Minibinder mutants against an NYN domain-containing protein

The binder covered a broad surface of its target, an NYN domain-containing protein from Actinomycetota. This surface ran from a helix bearing exposed hydrophobic side chains, across a proline-glycine loop and the following strand, to a helix with several aromatic residues. All structures and binding outcomes here were predicted from models of the complex, not measured.

Target sequence: MRSIDKISLIDHENETMGPRAQPHMYPVLNQLLTALVPGGLGHVAVGTSCGGSPIMFAANGFPGARQVFEHGTDGAERALIGYLDNHFHDAHIGELVIASGDGAFVKVAAKYKARGTKITVIANRGTLSHYLRQVADEVIYLPTDWQLTYAA

Starting binder, 93 residues: GLDLDKLEKELIPWVENPIPTSEEIKKGKQGKQNGDPVLLTRLFEAIMKDKKYSKKVKKLLKKLDKTKDPDKIAEILLEYRKVQLEYVKELKQ

In silico complex, binder last:
């Protein structure tokens, strides 16, 4: 069994919280997450709830990241959790970064925490699930109004 | 302006050494975020204004819509990197 220092799960649809993000906002999110998480993002997976253009936007903004995708309600979350569980369930993970405030991540966070993984959550203030905050070892908030800083 | 030399230098290694699979990562291969995301985003915007290359990208967008297999998604994104590199090389001529 191999050790993996850090895996980051990026739920960009949750973090952008609004109308579909413009392509230039993806590099902004990557820059913010990378700067705010000590040591950077490690192995990155980015989840999207619809295919096509959003995956391409995410691929440009997170150029070395694994892209995952599922249609429908909570599709990005399901794709990210599935990626983690299907491919890394038998690995020791030092830190799991969850870039989302969505409560859909509570169970997977608790599971890996019980196995010794440090849980870091980075989310917008005011939208962070109470239960996700409780399972996290560390919570980092995105700057208020970060989306407006880079409006074209 | 696009920095075409920088883009070519970033794109060639990606085409030659694609993102490792989950099994390769578990064996110690590094998935690195190489490249300048701002330049890559500007490149996408430029490609989508080009009649020839936008058609190539639109075909890849349709393929992405048909799969949720992460390995297939990575293969399609590799094709996209090849289209990006082809476009950059054409602009440098």
């Amino acid at each position: 069994m191999r050790s993996i220092d850090k895996i980051s799960l990026i739920d960009h649809e949750n973090e952008t919280m609004g109308p579909r993000a413009q392509p230039h906002m993806y590099p902004v999110l990557n820059q913010l997450l990378t700067a705010l998480v000590p040591g950077g993002l490690g192995h990155v997976a980015v989840g999207t709830s619809c295919g096509g253009s959003p995956i391409m936007f995410a691929a440009n903004g997170f150029p070395g990241a694994r892209q995952v995708f599922e249609h429908g309600t909570d599709g990005a979350e399901r794709a990210l959790i599935g990626y983690l569980d299907n491919h890394f369930h038998d690995a020791h993970i030092g830190e799991l970064v969850i870039a989302s405030g969505d409560g859909a991540f509570v169970k997977v966070a608790a599971k890996y925490k019980a196995r010794g993984t440090k849980i870091t959550v980075i989310a917008n203030r005011g939208t962070l699930s109470h239960y996700l905050r409780q399972v996290a070892d560390e919570v980092i908030y995105l700057p208020t109004d970060w989306q407006l800083t880079y409006a074209a | 302006g696009l920095d075409l030399d920088k883009l070519e230098k970033e794109l060639i290694p990606w085409v030659e050494n694609p993102i490792p699979t989950s099994e390769e990562i578990k064996k110690g291969k590094q998935g690195k975020q190489n490249g300048d995301p701002v330049l890559l985003t500007r490149l996408f915007e430029a490609i989508m204004k080009d009649k020839k290359y936008s058609k190539k990208v639109k075909k890849l967008l349709k393929k992405l819509d048909k799969t949720k297999d992460p390995d297939k998604i990575a293969e399609i994104l590799l094709e996209y990197r090849k289209v990006q590199l082809e476009y950059v090389k054409e602009l440098k001529q």

Every mutation was made in the binder. Each mutant was built on and compared with the reference, the best design up to that point, which at first was the starting binder.

1. The first mutant had tryptophan in place of both Lys27, which grazed target Arg2, and Ile73, which rested against target Gln67. It scored below the reference and was dropped. Trp27 lay against target Arg2, and Trp73 spread over target Ile55, Gln67, Val68 and Phe69. The added contact did not explain the result, though either bulky ring may have been hard to accommodate.

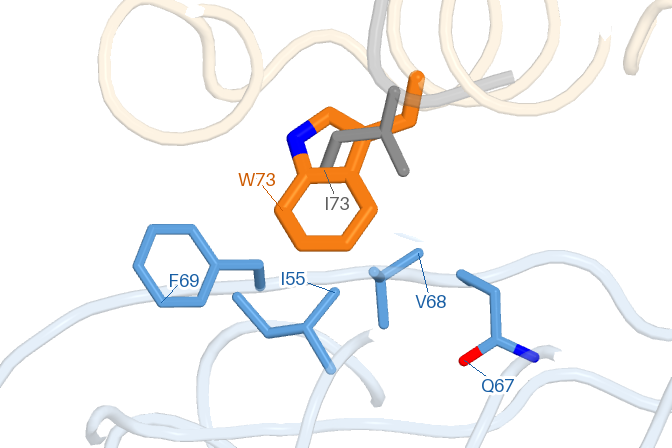
Tryptophan in place of Ile73, with the old side chain gray, the new one orange, and target Ile55, Gln67, Val68 and Phe69 blue. In every panel, a dashed line is a polar contact in that particular model; the text follows the consensus of the predictions, so the two can differ.

2. Valine went in place of Phe44, a helix 3 residue touching target Met56 and Phe57. The mutation was predicted to impair binding and was not kept. Val44 reached only Phe57, while binder Val57 took up contact with Met56. Valine branches close to the backbone, a shape that may have suited this helical site poorly.

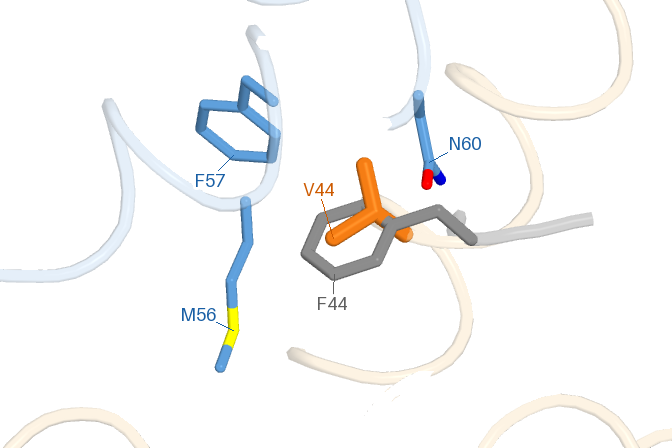
Valine in place of Phe44, beside target Met56, Phe57 and Asn60.

3. Leucine in place of Phe44 was paired with valine in place of Pro70. The phenylalanine had covered target Met56 and Phe57, while the proline touched target Val68 and hydrogen-bonded through its backbone to target Arg66. The mutant scored level with the reference, which stood. Leu44 preserved the ring's contacts, and Val70 kept the backbone bond while leaning on target Arg66 and Tyr83, so the replacements probably did comparable work.

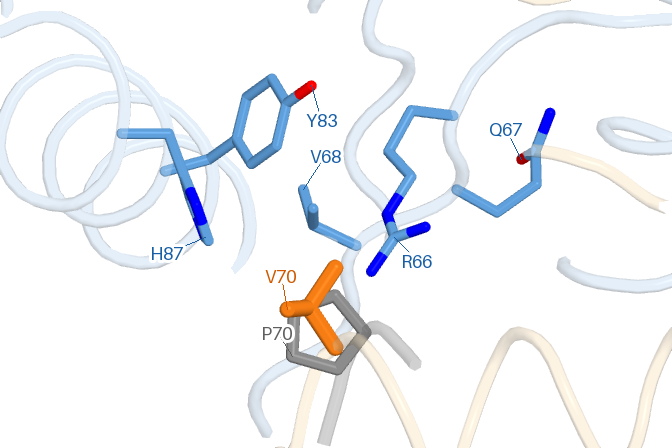
Valine in place of Pro70, near target Arg66, Val68 and Tyr83.

4. In helix 4, phenylalanine was put in place of Leu61, which sat against target Gly52 and Met56. Predicted binding hardly moved, and leucine stayed. Phe61 kept those partners and added target Ser53, while binder Asp65 reached target Gly51 and binder Gln84 hydrogen-bonded to target Asn60. The patch apparently had room for a ring without rewarding one.

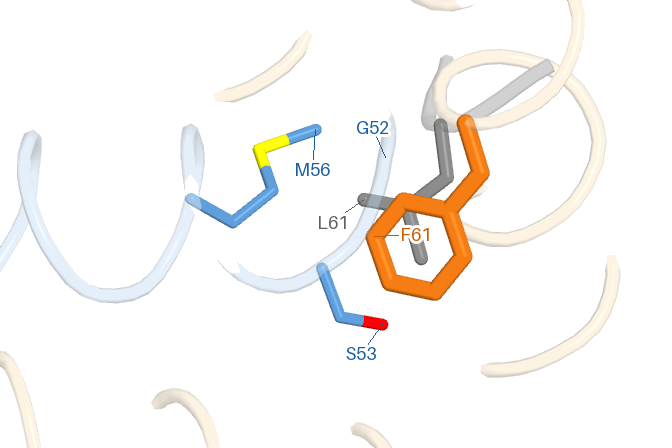
Phenylalanine in place of Leu61, with target Gly52, Ser53 and Met56.

5. This mutant carried leucine in place of Gln33, which brushed target Gly64, and leucine in place of Pro37, which nestled among target Pro27, Gly61 and Pro63. The pair was predicted to be harmless, but offered no gain and was set aside. Leu33 met target Val44, Phe62, Gly64 and Ala65, and its backbone hydrogen-bonded to target Asn30. Leu37 added Asn30 to the proline's partners. A gain at one site could have masked a cost at the other.

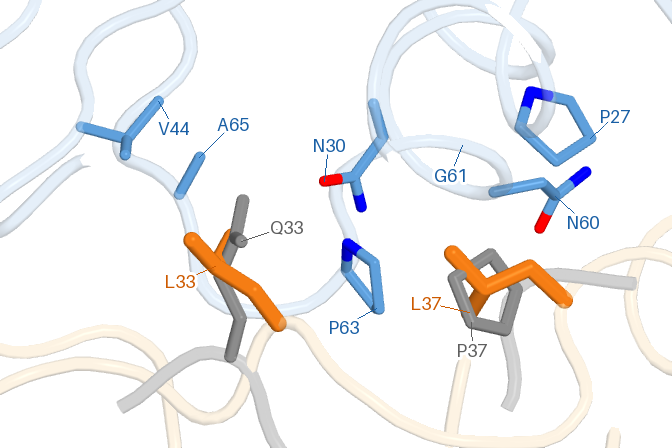
Leucines in place of Gln33 and Pro37, among target Pro27, Asn30, Val44 and Pro63.

6. Leucine was tried in place of Tyr80, which lay against target Met56 and Asn60 and hydrogen-bonded to the latter. The mutant scored about the same as the reference, so tyrosine remained. Leu80 touched only Met56, and binder Pro37 and Leu40 lost contact with target Pro63. The tyrosine's hydrogen bond may have been worth little, as is common where water can substitute.

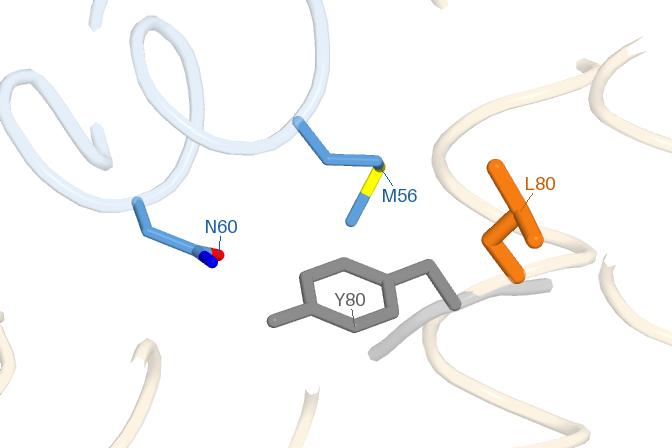
Leucine in place of Tyr80, next to target Met56 and Asn60.

7. Leucine went in place of Gln30, a loop residue with no consistent target contact. The mutation was predicted to stabilize the complex, and this mutant became the reference. Leu30 settled against target Ile4, His43 and Phe88. Binder Ile25 gained contact with target Arg66 and Tyr83, although binder Pro70 lost its backbone bond to Arg66. Covering a largely nonpolar patch with a hydrophobic side chain was the likely benefit.

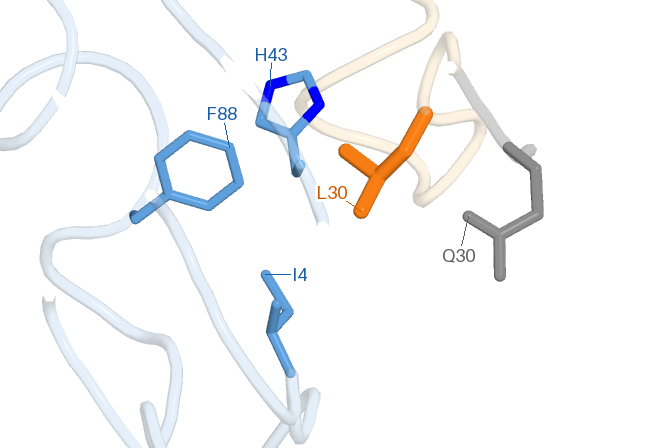
Leucine in place of Gln30, with the old binder overlaid on the new pose, near target Ile4, His43 and Phe88.

8. Leucine in place of Pro37 was tested alone, where the proline met target Pro27, Gly61 and Pro63. The mutant scored far below the reference and was discarded. Leu37 traded Gly61 for target Asn30, binder Gln33 lost its hydrogen bond to Asn30, and binder Leu30 came away from target Ile4 and Phe88. The larger side chain may have displaced the preceding binder loop. Given mutant 5, the cost seemed to depend on the surrounding sequence.

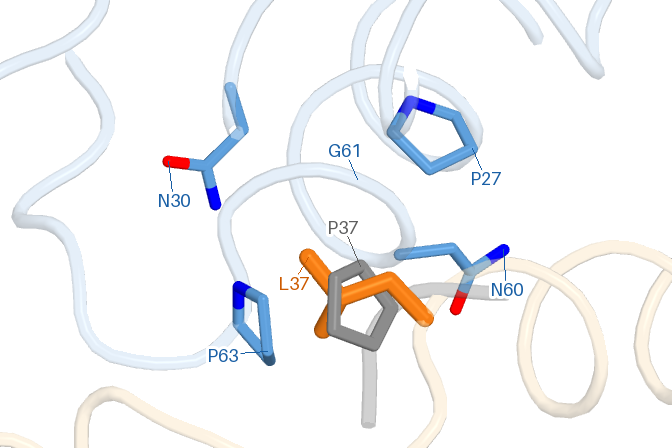
Leucine in place of Pro37, facing target Pro27, Asn30, Gly61 and Pro63.

9. Isoleucine in place of Leu61 came with threonine in place of Lys68. The leucine had touched target Gly52, Ser53 and Met56, and the lysine target Glu70. Together the mutations were predicted to improve binding, and both entered the reference. Ile61 kept the same partners and Thr68 added target Phe69, while binder Ser22 let go of target His87. A closer local fit was plausible, but neither mutation could be credited separately.

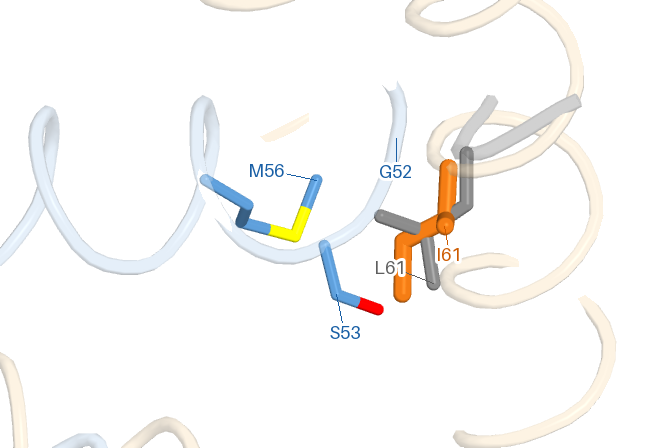
Isoleucine in place of Leu61, alongside target Gly52, Ser53 and Met56.

10. Serine was put in place of Gly35, a loop residue at the fringe of target Pro63. The predicted effect was neutral, and glycine was retained. Ser35 was just as marginal, probably too peripheral to add anything. Elsewhere, binder Ser22 regained target His87, while binder Gln33 lost target Asn30, Val44 and Phe62.

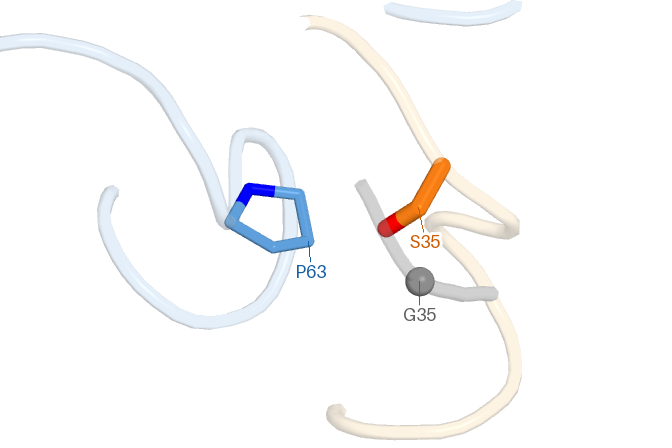
Serine in place of Gly35, near target Pro63.

11. This mutant had tyrosine in place of Ile19, which lay on target Gly64 and Arg66, and leucine in place of Pro37, which contacted target Pro27, Gly61 and Pro63. It scored on a par with the reference and was not adopted. Tyr19 hydrogen-bonded to the backbone of Pro63, and Leu37 met target Pro27, Asn30, Gln31 and Pro63. Binder Leu30 kept its contacts this time, which might account for the difference from mutant 8.

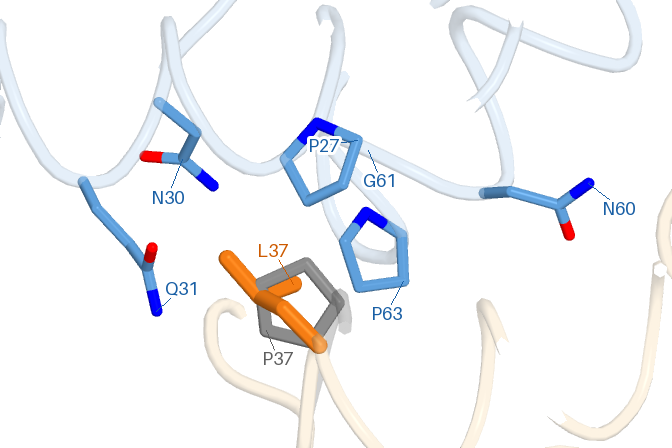
Leucine in place of Pro37, with target Pro27, Asn30, Gln31 and Pro63.

12. In helix 1, methionine went in place of Trp14, whose ring rested on target Pro63 and Gly64. The mutation was predicted to be helpful and was carried into the reference. Met14 only skimmed Pro63, so the contacts did not explain the gain. A slimmer, flexible side chain may have sat more easily beside the target loop.

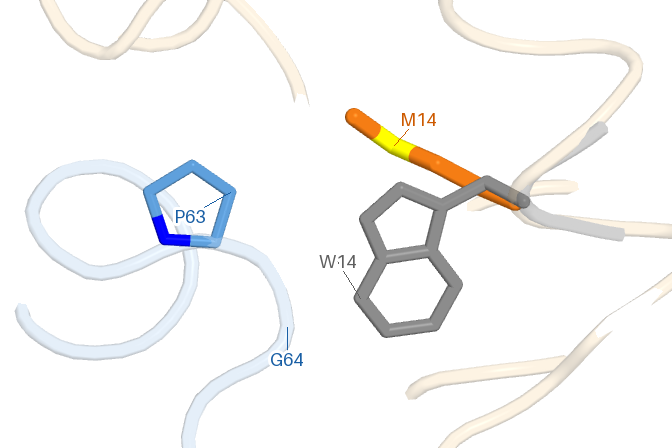
Methionine in place of Trp14, beside target Pro63 and Gly64.

13. Glutamine was tried in place of Asn34, whose backbone hydrogen-bonded to that of target Pro63. The mutant scored alongside the reference and did not replace it. Gln34 made the same bond, presumably because a link between main chains depends little on side-chain length.

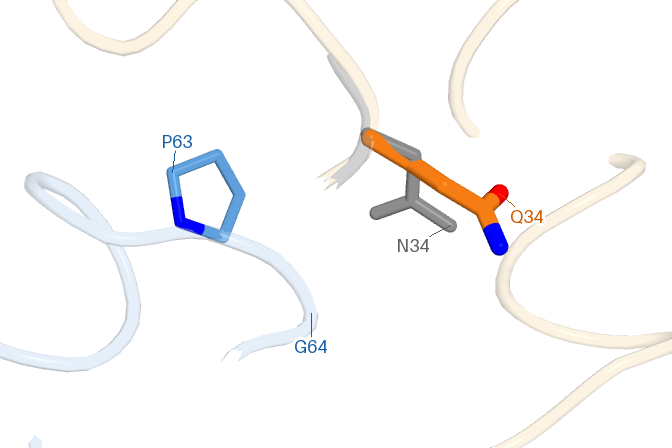
Glutamine in place of Asn34, next to target Pro63 and Gly64.

14. Aspartate in place of Gln33 was combined with glutamine in place of Phe44. Gln33 had hydrogen-bonded to target Asn30 and touched target Val44 and Phe62, while Phe44 covered target Met56 and Phe57. The pair was predicted neither to improve nor to impair binding, and was left behind. Both new residues made only glancing contact, and binder Asn34 lost its backbone bond. New contacts from binder Val57 to target Met56 and binder Gln84 to target Asn60 may have compensated.

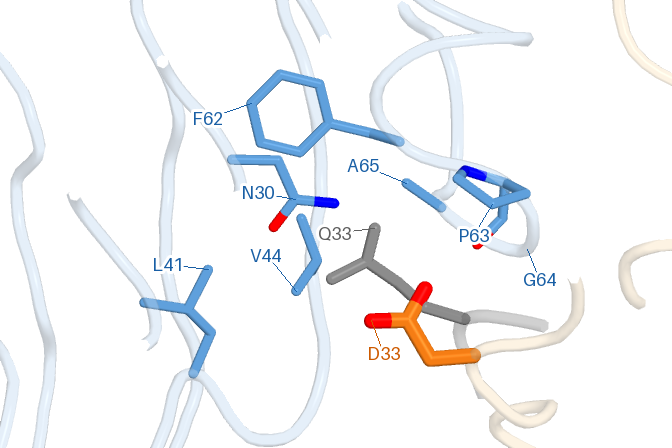
Aspartate in place of Gln33, among target Asn30, Val44, Phe62 and Pro63.

15. Alanine went in place of Pro37, which touched target Pro27, Gly61 and Pro63, and glutamate in place of Arg81, which hydrogen-bonded to target Asn60 and the backbone of target Ala59. The combination was predicted to be harmless, and the reference stood. Ala37 preserved the proline's contacts, Glu81 found no lasting partner, and binder Gln33 shifted toward target His43. The arginine's bonds seemed dispensable, at least in this pairing.

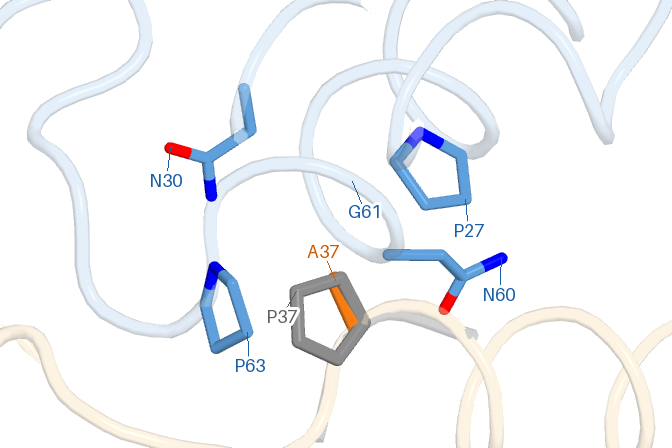
Alanine in place of Pro37, facing target Pro27, Gly61 and Pro63.

16. Asparagine was put in place of Phe44, which still lay over target Met56 and Phe57. The predicted stability of the complex was essentially unchanged, and phenylalanine stayed. Asn44 scarcely reached the target, and binder Val57 again met Met56. The ring therefore appeared unnecessary here, suggesting that valine's earlier cost came from its shape or from the different reference.

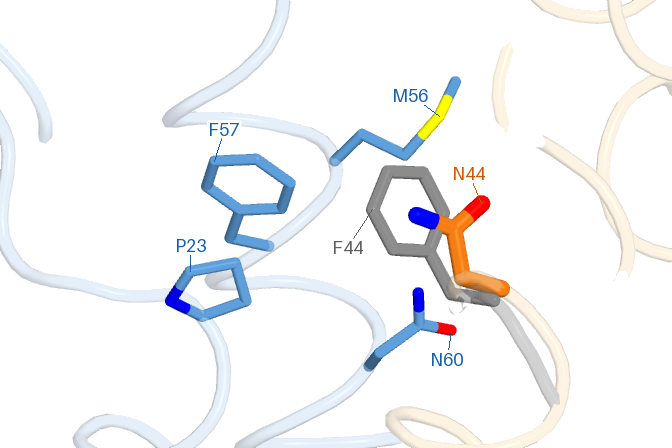
Asparagine in place of Phe44, near target Met56, Phe57 and Asn60.

17. Tyrosine was tested in place of Thr41, a helix 3 residue touching target Pro23 and Pro27. The mutant scored level with the reference and was not kept. Tyr41 added target His24, but binder Pro37 lost target Pro63 and binder Arg81 lost its bond to target Asn60. These changes may have cancelled out.

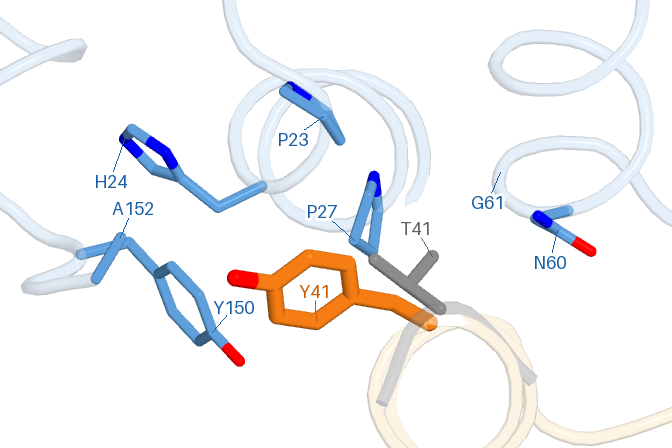
Tyrosine in place of Thr41, with target Pro23, His24 and Pro27.

18. Aspartate went in place of Ser22, which hydrogen-bonded from helix 2 to target Arg66. Binding was predicted to stay much the same, so serine remained. Asp22 formed a salt bridge with Arg66 and both touched and hydrogen-bonded to target His87. The cost of stripping water from a charged group perhaps offset these interactions.

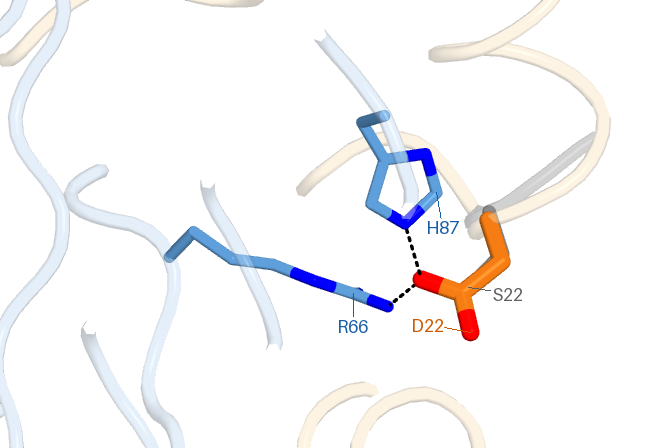
Aspartate in place of Ser22, beside target Arg66 and His87.

The best design overall was mutant 12, with methionine in place of Trp14, leucine in place of Gln30, isoleucine in place of Leu61 and threonine in place of Lys68. It scored far above the starting binder, and its interface was predicted with confidence.

Final binder: GLDLDKLEKELIPMVENPIPTSEEIKKGKLGKQNGDPVLLTRLFEAIMKDKKYSKKVKKLIKKLDKTTDPDKIAEILLEYRKVQLEYVKELKQ

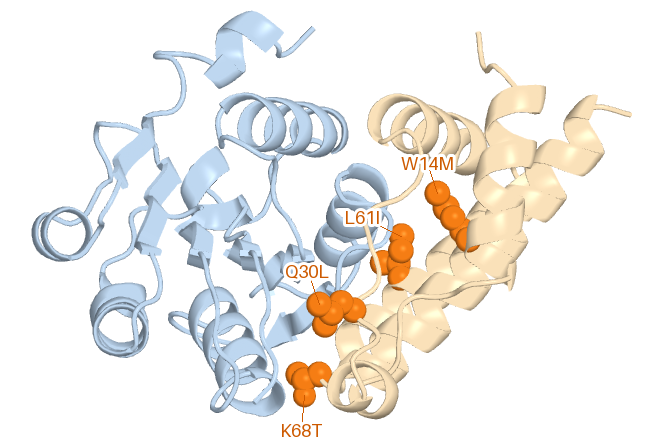
The whole final complex, with the target pale blue, the binder pale orange and the side chains that differ from the start as orange spheres.

Against this target, the predictions favored medium-sized, mostly nonpolar side chains at a few sites. The clearest was leucine at binder position 30, covering target Ile4, His43 and Phe88. They also preferred methionine to tryptophan at binder position 14, beside target Pro63, and favored binder Ile61 and Thr68 as a pair, facing the target's Met56 patch and Phe69.

The rest of the modelled interface included hydrophobic contacts from binder Ile25 to the target's aromatic helix, binder Leu40 to target Pro63, binder Leu64 to target Ile55 and Met56, and binder Leu77 to target Ala59 and Gln67. Target Arg66 held a salt bridge with binder Asp71 and a hydrogen bond with the backbone of binder Pro20. These binder positions were never varied, so their importance was inferred from structure alone.

At binder position 37, the predictions made a compact residue the safer choice: proline, or possibly alanine. Leucine there was strongly disfavored alone and tolerated only in mutants with a second change. Valine at binder position 44 and the paired tryptophans at 27 and 73 were also disfavored. Binder positions 22, 33, 34, 35, 41, 80 and 81 accepted the replacements tried, some only tested in pairs, as did position 44 apart from valine. Extra bulk, hydrogen bonds or a salt bridge did not reliably improve predicted binding.